A surface made largely of hydrocarbon, methionine and glycine gives a binder few side chains with which to pair charges or hydrogen bonds. That was the problem posed by this site on a bacterial SCP2 domain-containing protein, where nonpolar helical residues lay beside a short stretch of strand and loop. A nanobody was edited against it, each mutant being made from the running best and compared with it. All structures and binding outcomes here were computer predictions, not measurements.

The target sequence was: MYENAKQVFEEKIATKIKTDPSKAKAIGALVVFHITGAQQGDWTLDCSKEPAILAEGGTEGAKVEVTMSEEDFVKLANGGLNPQMAFLGGKLKVKGDMGLAIKLGQILT

The starting nanobody was: QVQLQESGGGLVQAGGSLRLSCAASGSSGSFYVMGWYRQAPGKEREFVAGIFIGGLILYADSVKGRFTISRDNAKNTVYLQMNSLKPEDTAVYYCAVIPRGRLRSRASTVDDLLYWGQGTQVTVSS

Numbering ran sequentially along each chain, without an antibody scheme. At the outset, binder Y37, F47, F52, L56 and L58, from the framework and CDR2, covered the helical patch around target Q84, M85 and L88. Binder Y32 in CDR1 met target I102, while CDR3 reached target F87, L88, M98 and I102 and the neighbouring glycines.

The CDR3 mutant R100L/L114F was predicted to bind better and became the running best. Binder position 100 had no lasting contact as either residue, whereas F114 reached target L88, which L114 had not. Binder V33 and V110 let go of that leucine, and L58 of target N82. An aromatic ring against exposed hydrocarbon was a plausible source of the gain, although the edits were not separated.

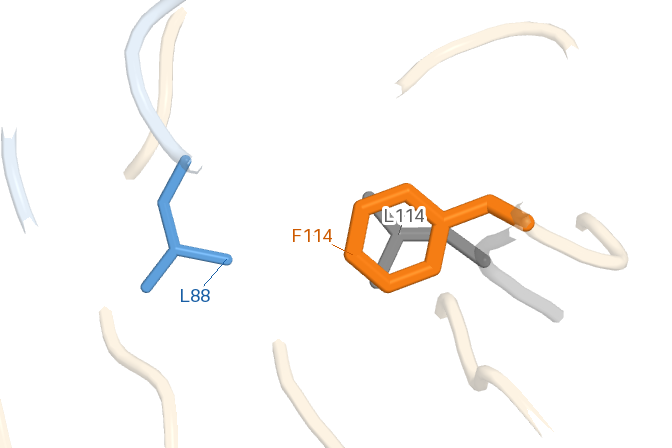
L114F beside target L88, with the old side chain in gray, the new one in orange and target residues in blue. Here and below, any dashes link polar atoms that lie close in one sampled model; the discussion ignores those that don't recur across predictions.

A107L was predicted to be neutral and was not kept. Binder A107 in CDR3 had made a main-chain hydrogen bond with target G96; leucine lost it and only grazed target V94, K95 and G96.

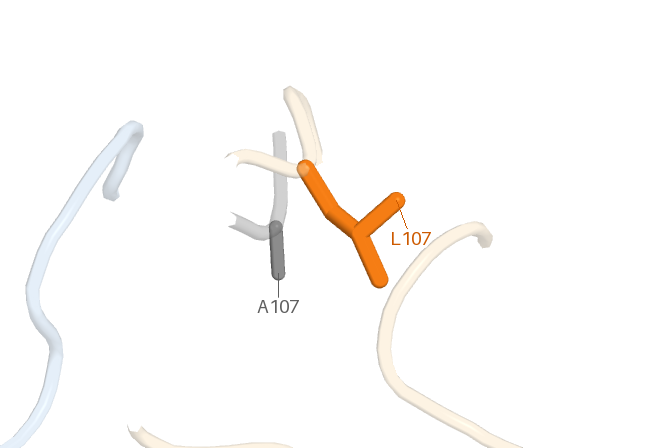
A107L, with no target residue near enough to be drawn.

With I98F, computed binding stayed about level, and the running best stood. The larger CDR3 side chain kept target F87 and added M98, and binder S108, V110 and F114 also gained contacts. However, binder L103 left target I102 and A107 lost its bond to target G96, so gains and losses may have cancelled.

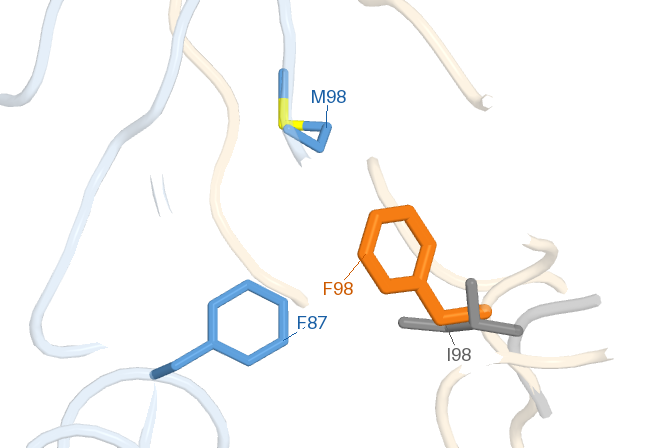
I98F with target F87 and M98.

Predicted affinity fell for Y59W/R106N, which was discarded. Binder position 59 in CDR2 merely brushed target M85 with either ring, and in CDR3 the asparagine lost the arginine's faint contact with target G96. Such small differences did not explain the decline.

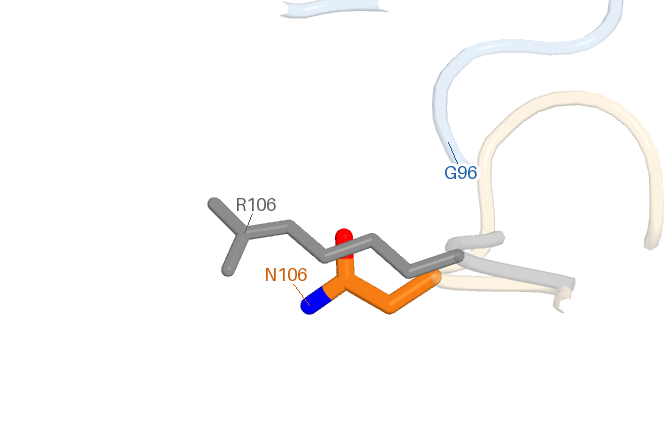
R106N near target G96.

Y32W/S105G was predicted to be harmless but no improvement, and was left behind. Binder Y32 had rested against target I102, and the broader indole extended to F87 and M98, while binder V110 regained target L88. CDR3 position 105 skimmed target G96, D97 and M98 before and after. The wider nonpolar coverage brought no evident reward in this pair.

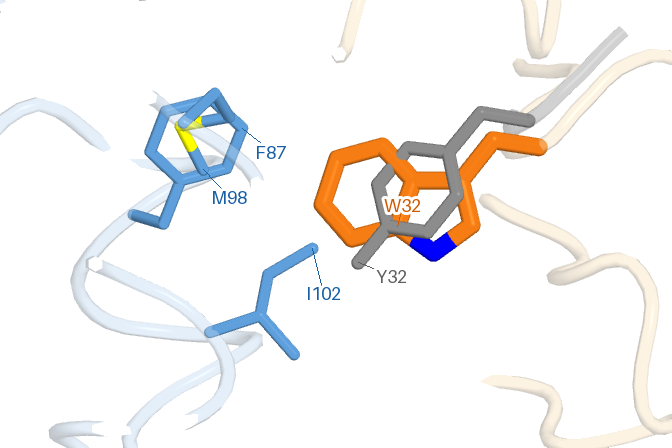
Y32W with target F87, M98 and I102.

A107G left predicted affinity essentially unchanged and was not adopted. The main-chain bond to target G96 disappeared, as did the contact of binder L113 with target F87. Since both a larger and a smaller residue had given up this bond without penalty, it appeared dispensable.

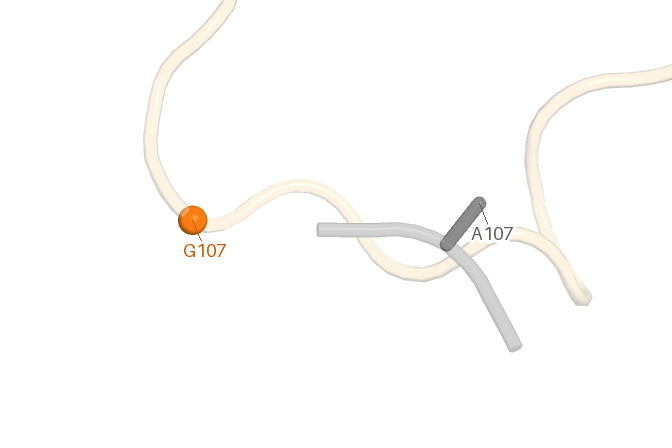
A107G, with the old binder laid onto the new pose and no target residue within drawing range.

S108V also came out neutral in the prediction, leaving the running best in place. Binder S108 in CDR3 had lightly touched target V94 and K95, and valine spread that light contact to K93 and G96. Binder L103 lost target I102 and its main-chain bond to G99, and A107 its bond to target G96, with no apparent net cost.

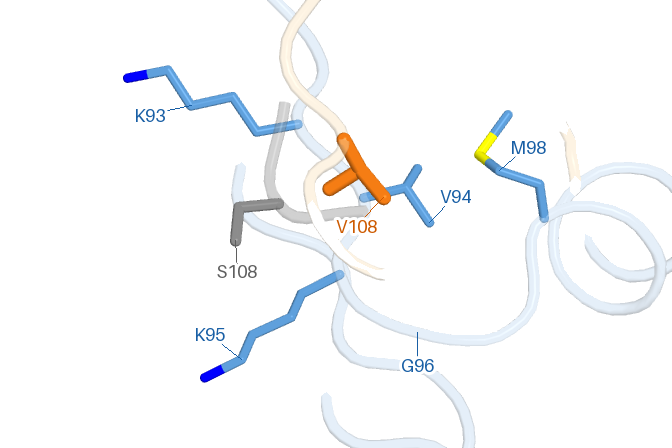
S108V beside target K93, V94, K95, G96 and M98.

Computed binding hardly moved with S108A, and it too was set aside. Alanine retained only a glancing contact with target V94. Together with the valine result, this suggested that the serine hydroxyl contributed little.

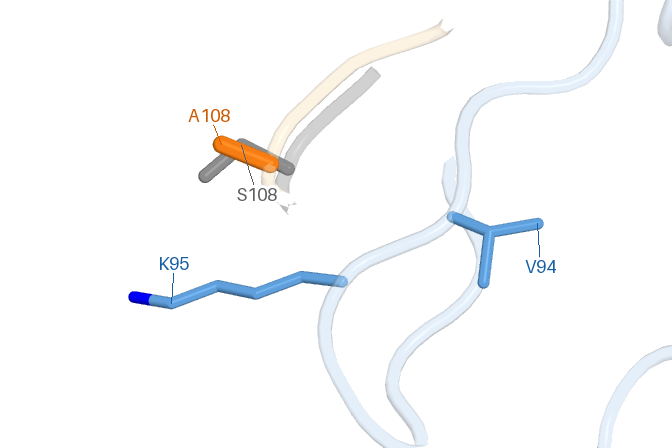
S108A near target V94 and K95.

L113Y was predicted to be beneficial and joined the running best. Binder L113 in CDR3 had lain against target F87 and M98. Tyrosine gave up F87, kept M98, reached V94 and formed a hydrogen bond to the backbone of target G96. This single edit probably succeeded because a phenol offers both a nonpolar face and a polar tip, suiting a spot where greasy side chains adjoin accessible main chain.

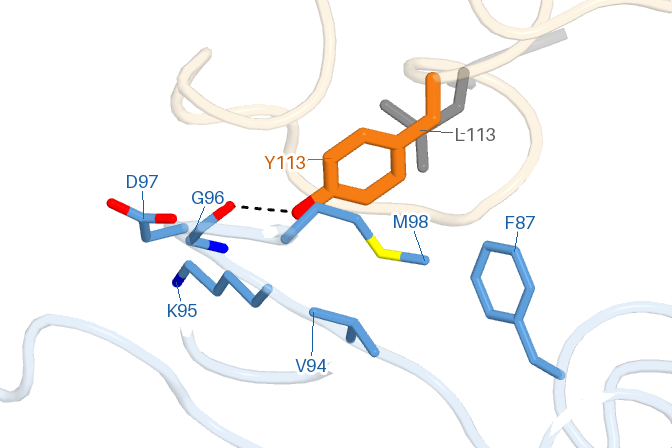
L113Y among target F87, V94, K95, G96, D97 and M98.

L103N/V110L was predicted to bind worse and was dropped. Binder L103 had nestled against target M98 and I102, with main-chain bonds to M98 and G99; asparagine lost all of these and lay against G96. Binder L110 added target L88 to the valine's contact with F87, Y32 gained target M98 and G99, and R104 replaced A107 in bonding to target G96. Loss of the leucine anchor at 103 was a likely, though unisolated, cause.

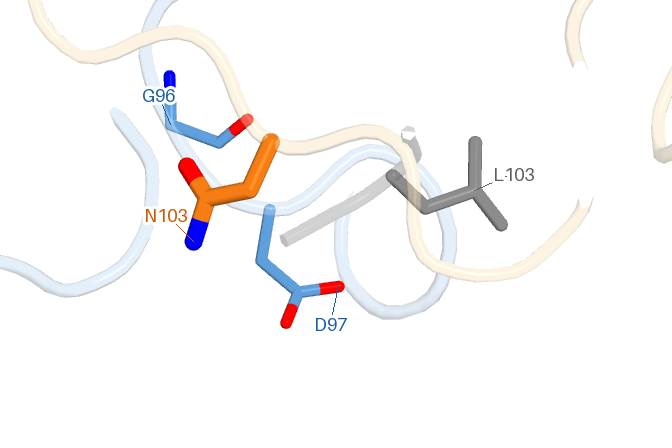
L103N with target G96 and D97, the old binder laid onto the new pose.

Computed binding went down sharply for R106N/S108R, which was rejected. Neither new CDR3 residue held the target, whereas the originals had grazed target G96, V94 and K95. The nanobody settled differently, and binder L103 lost target I102 and traded its main-chain bonds with M98 and G99 for one with G96. Despite new contacts from binder Y32 and Y113, the pair seemed to have unseated the loop.

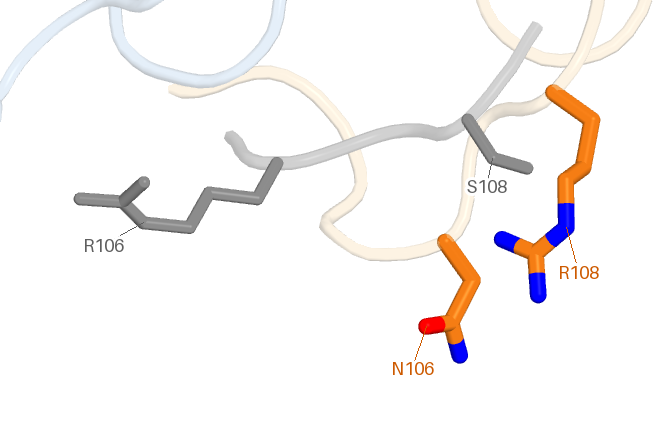
R106N/S108R, with the old binder laid onto the new pose and no target residue close enough to show.

Y32F/L103N was predicted to be deleterious and was not retained. Binder F32 kept target I102 and added M98, but N103 again abandoned the leucine's contacts, this time for target G96 and D97. The binding orientation changed, with new main-chain bonds from binder R102, R104 and S108 and none from A107. These apparently could not replace the nonpolar fit of L103.

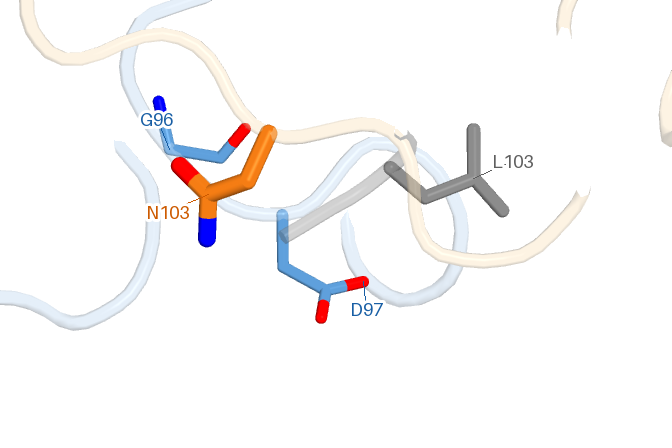
L103N beside target G96 and D97, the old binder laid onto the new pose.

Predicted affinity fell with F114V, so phenylalanine stayed. Binder F114 by then only brushed target L88, and valine made no persistent contact. Binder L103 also lost target M98, while Y113 gained target F87. The large ring evidently mattered more than its direct contact implied, perhaps by supporting CDR3.

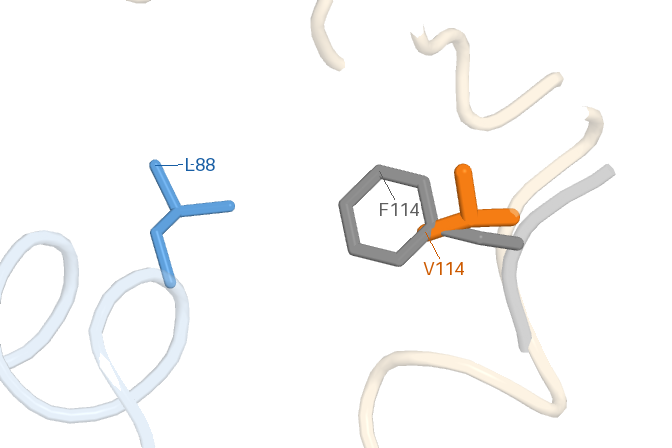
F114V near target L88.

Y59W/R106F was predicted to bind much worse and was discarded. Binder W59 skimmed target M85 as tyrosine had, and F106 pressed against target G96 more fully than arginine. The contacts did not account for so large a loss.

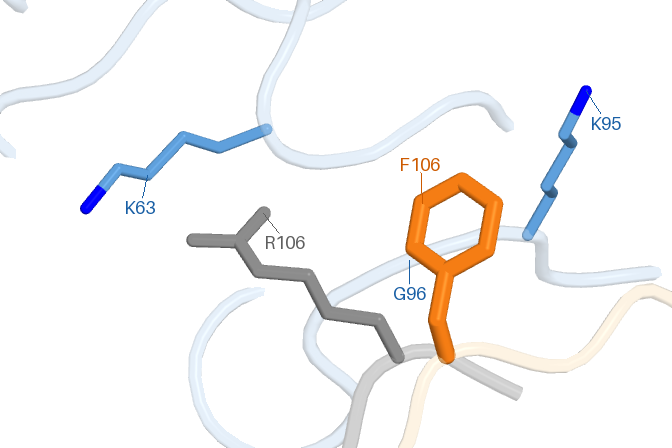
R106F with target K63, K95 and G96.

Computed binding went up with T109S/V110E, the new running best. In CDR3, S109 lost the threonine's slight contact with target V94, and E110 left the valine's partner, target F87, to graze V94. Binder F114 now lay against target F87. Glutamate may have freed that surface for the ring, or suited the nearby target lysines, although no salt bridge appeared.

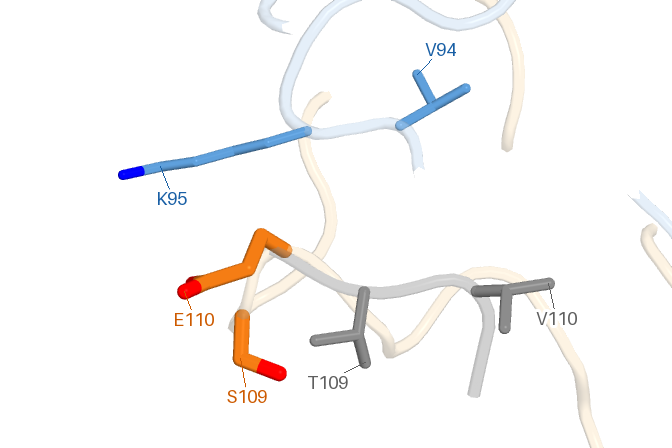
T109S/V110E near target V94 and K95, the old binder laid onto the new pose.

L103D/Y113F was predicted to be harmful and was not carried forward. Binder D103 kept none of the leucine's contacts or main-chain bonds. F113 covered target V94, K95, G96 and M98 but lacked the hydroxyl that had bonded to G96. Binder Y32 gained target M98, and Y37 lost its packing against target L88. A charge at a nonpolar spot and a missing hydrogen bond could each have contributed.

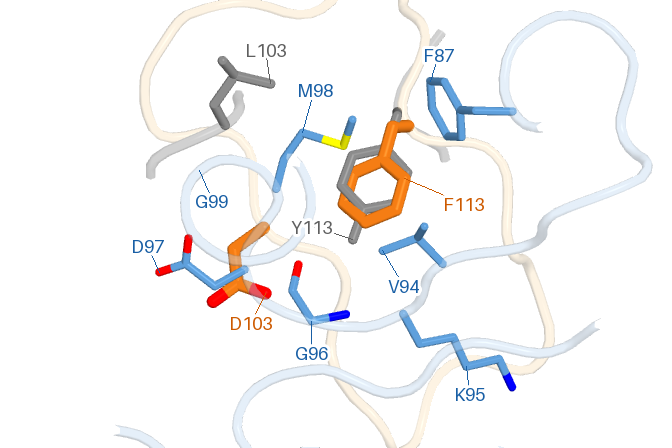
L103D/Y113F with target F87, V94, K95, G96, D97, M98 and G99.

The reversion E110V lowered predicted affinity, and glutamate was retained. Valine swapped a faint contact with target V94 for one with F87, and binder L103 lost its main-chain bond to target G99. Because S109 remained, this isolated glutamate as preferable to valine, possibly through an effect on how the loop sat.

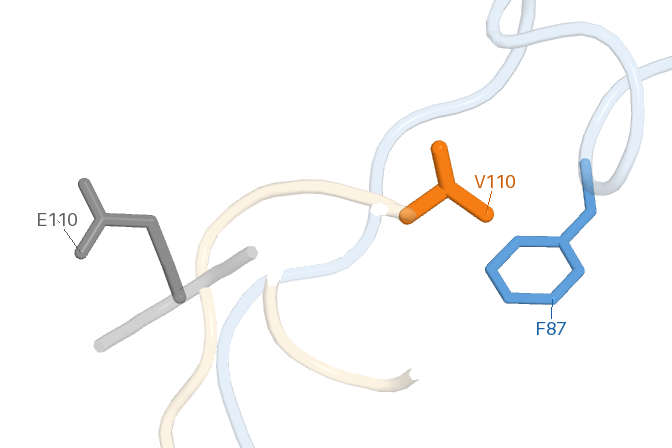
E110V near target F87, the old binder laid onto the new pose.

For Y32L/R106F, predicted affinity fell steeply and the running best held. Binder L32 still met target I102, F106 lay against target K63 and G96, and binder R104 gained a salt bridge with target D97. These contacts left the loss unexplained, although every mutant lacking R106 had fared worse, hinting at a role in loop shape or electrostatics.

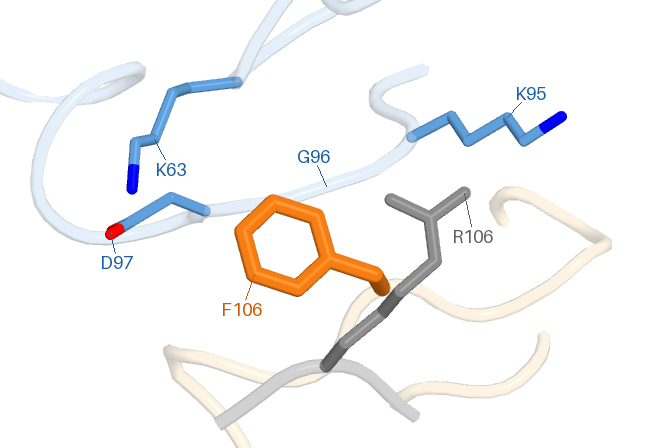
R106F beside target K63, K95, G96 and D97.

Y32S/L58K was predicted to be severely deleterious and was rejected. Binder Y32 had covered target I102, and L58 in CDR2 target Q84 and M85. The mutant could not be placed reliably on the target, so its contacts were unknown. Removing a ring on one flank and adding a charge on the other plausibly weakened both.

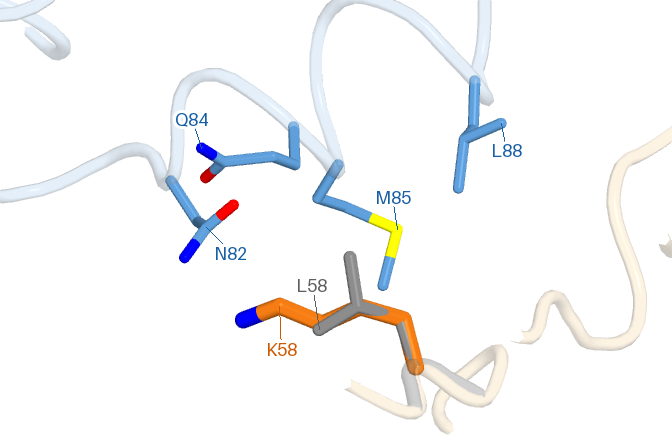
L58K with target N82, Q84, M85 and L88, the mutant laid onto the earlier design's pose.

The overall best design carried R100L/T109S/V110E/L113Y/L114F. It was predicted to bind far better than the starting nanobody, with moderate confidence in the modelled interface.

Its sequence was: QVQLQESGGGLVQAGGSLRLSCAASGSSGSFYVMGWYRQAPGKEREFVAGIFIGGLILYADSVKGRFTISRDNAKNTVYLQMNSLKPEDTAVYYCAVIPLGRLRSRASSEDDYFYWGQGTQVTVSS

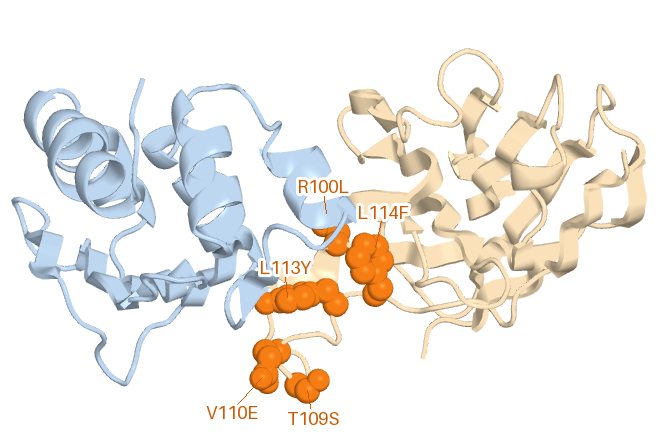
The final complex, with the target in pale blue, the binder in pale orange and the side chains changed from the start as orange spheres.

The predictions favored a largely nonpolar interface secured by hydrogen bonds to the target's main chain. Binder Y37, F47, F52, L56 and L58 covered target Q84, M85 and L88, with Y37 bonding to the L88 backbone, although only L58 among them was ever edited. Binder I98 and F114 covered target F87, and Y32 met target I102. Single edits supported tyrosine over leucine at binder position 113, where it bridged target V94, M98 and the G96 backbone, phenylalanine over valine at 114, and glutamate over valine at 110. Paired edits pointed to keeping leucine at 103, against target M98 and I102, and arginine at 106.

Binder positions 107 and 108 tolerated the uncharged replacements tried, and larger rings at 32 and 98 added contact without predicted benefit. The predictions disfavored a small residue at 114 and, on evidence from pairs alone, polar or acidic residues at 103, replacement of R106, arginine at 108, and serine at 32 combined with lysine at 58.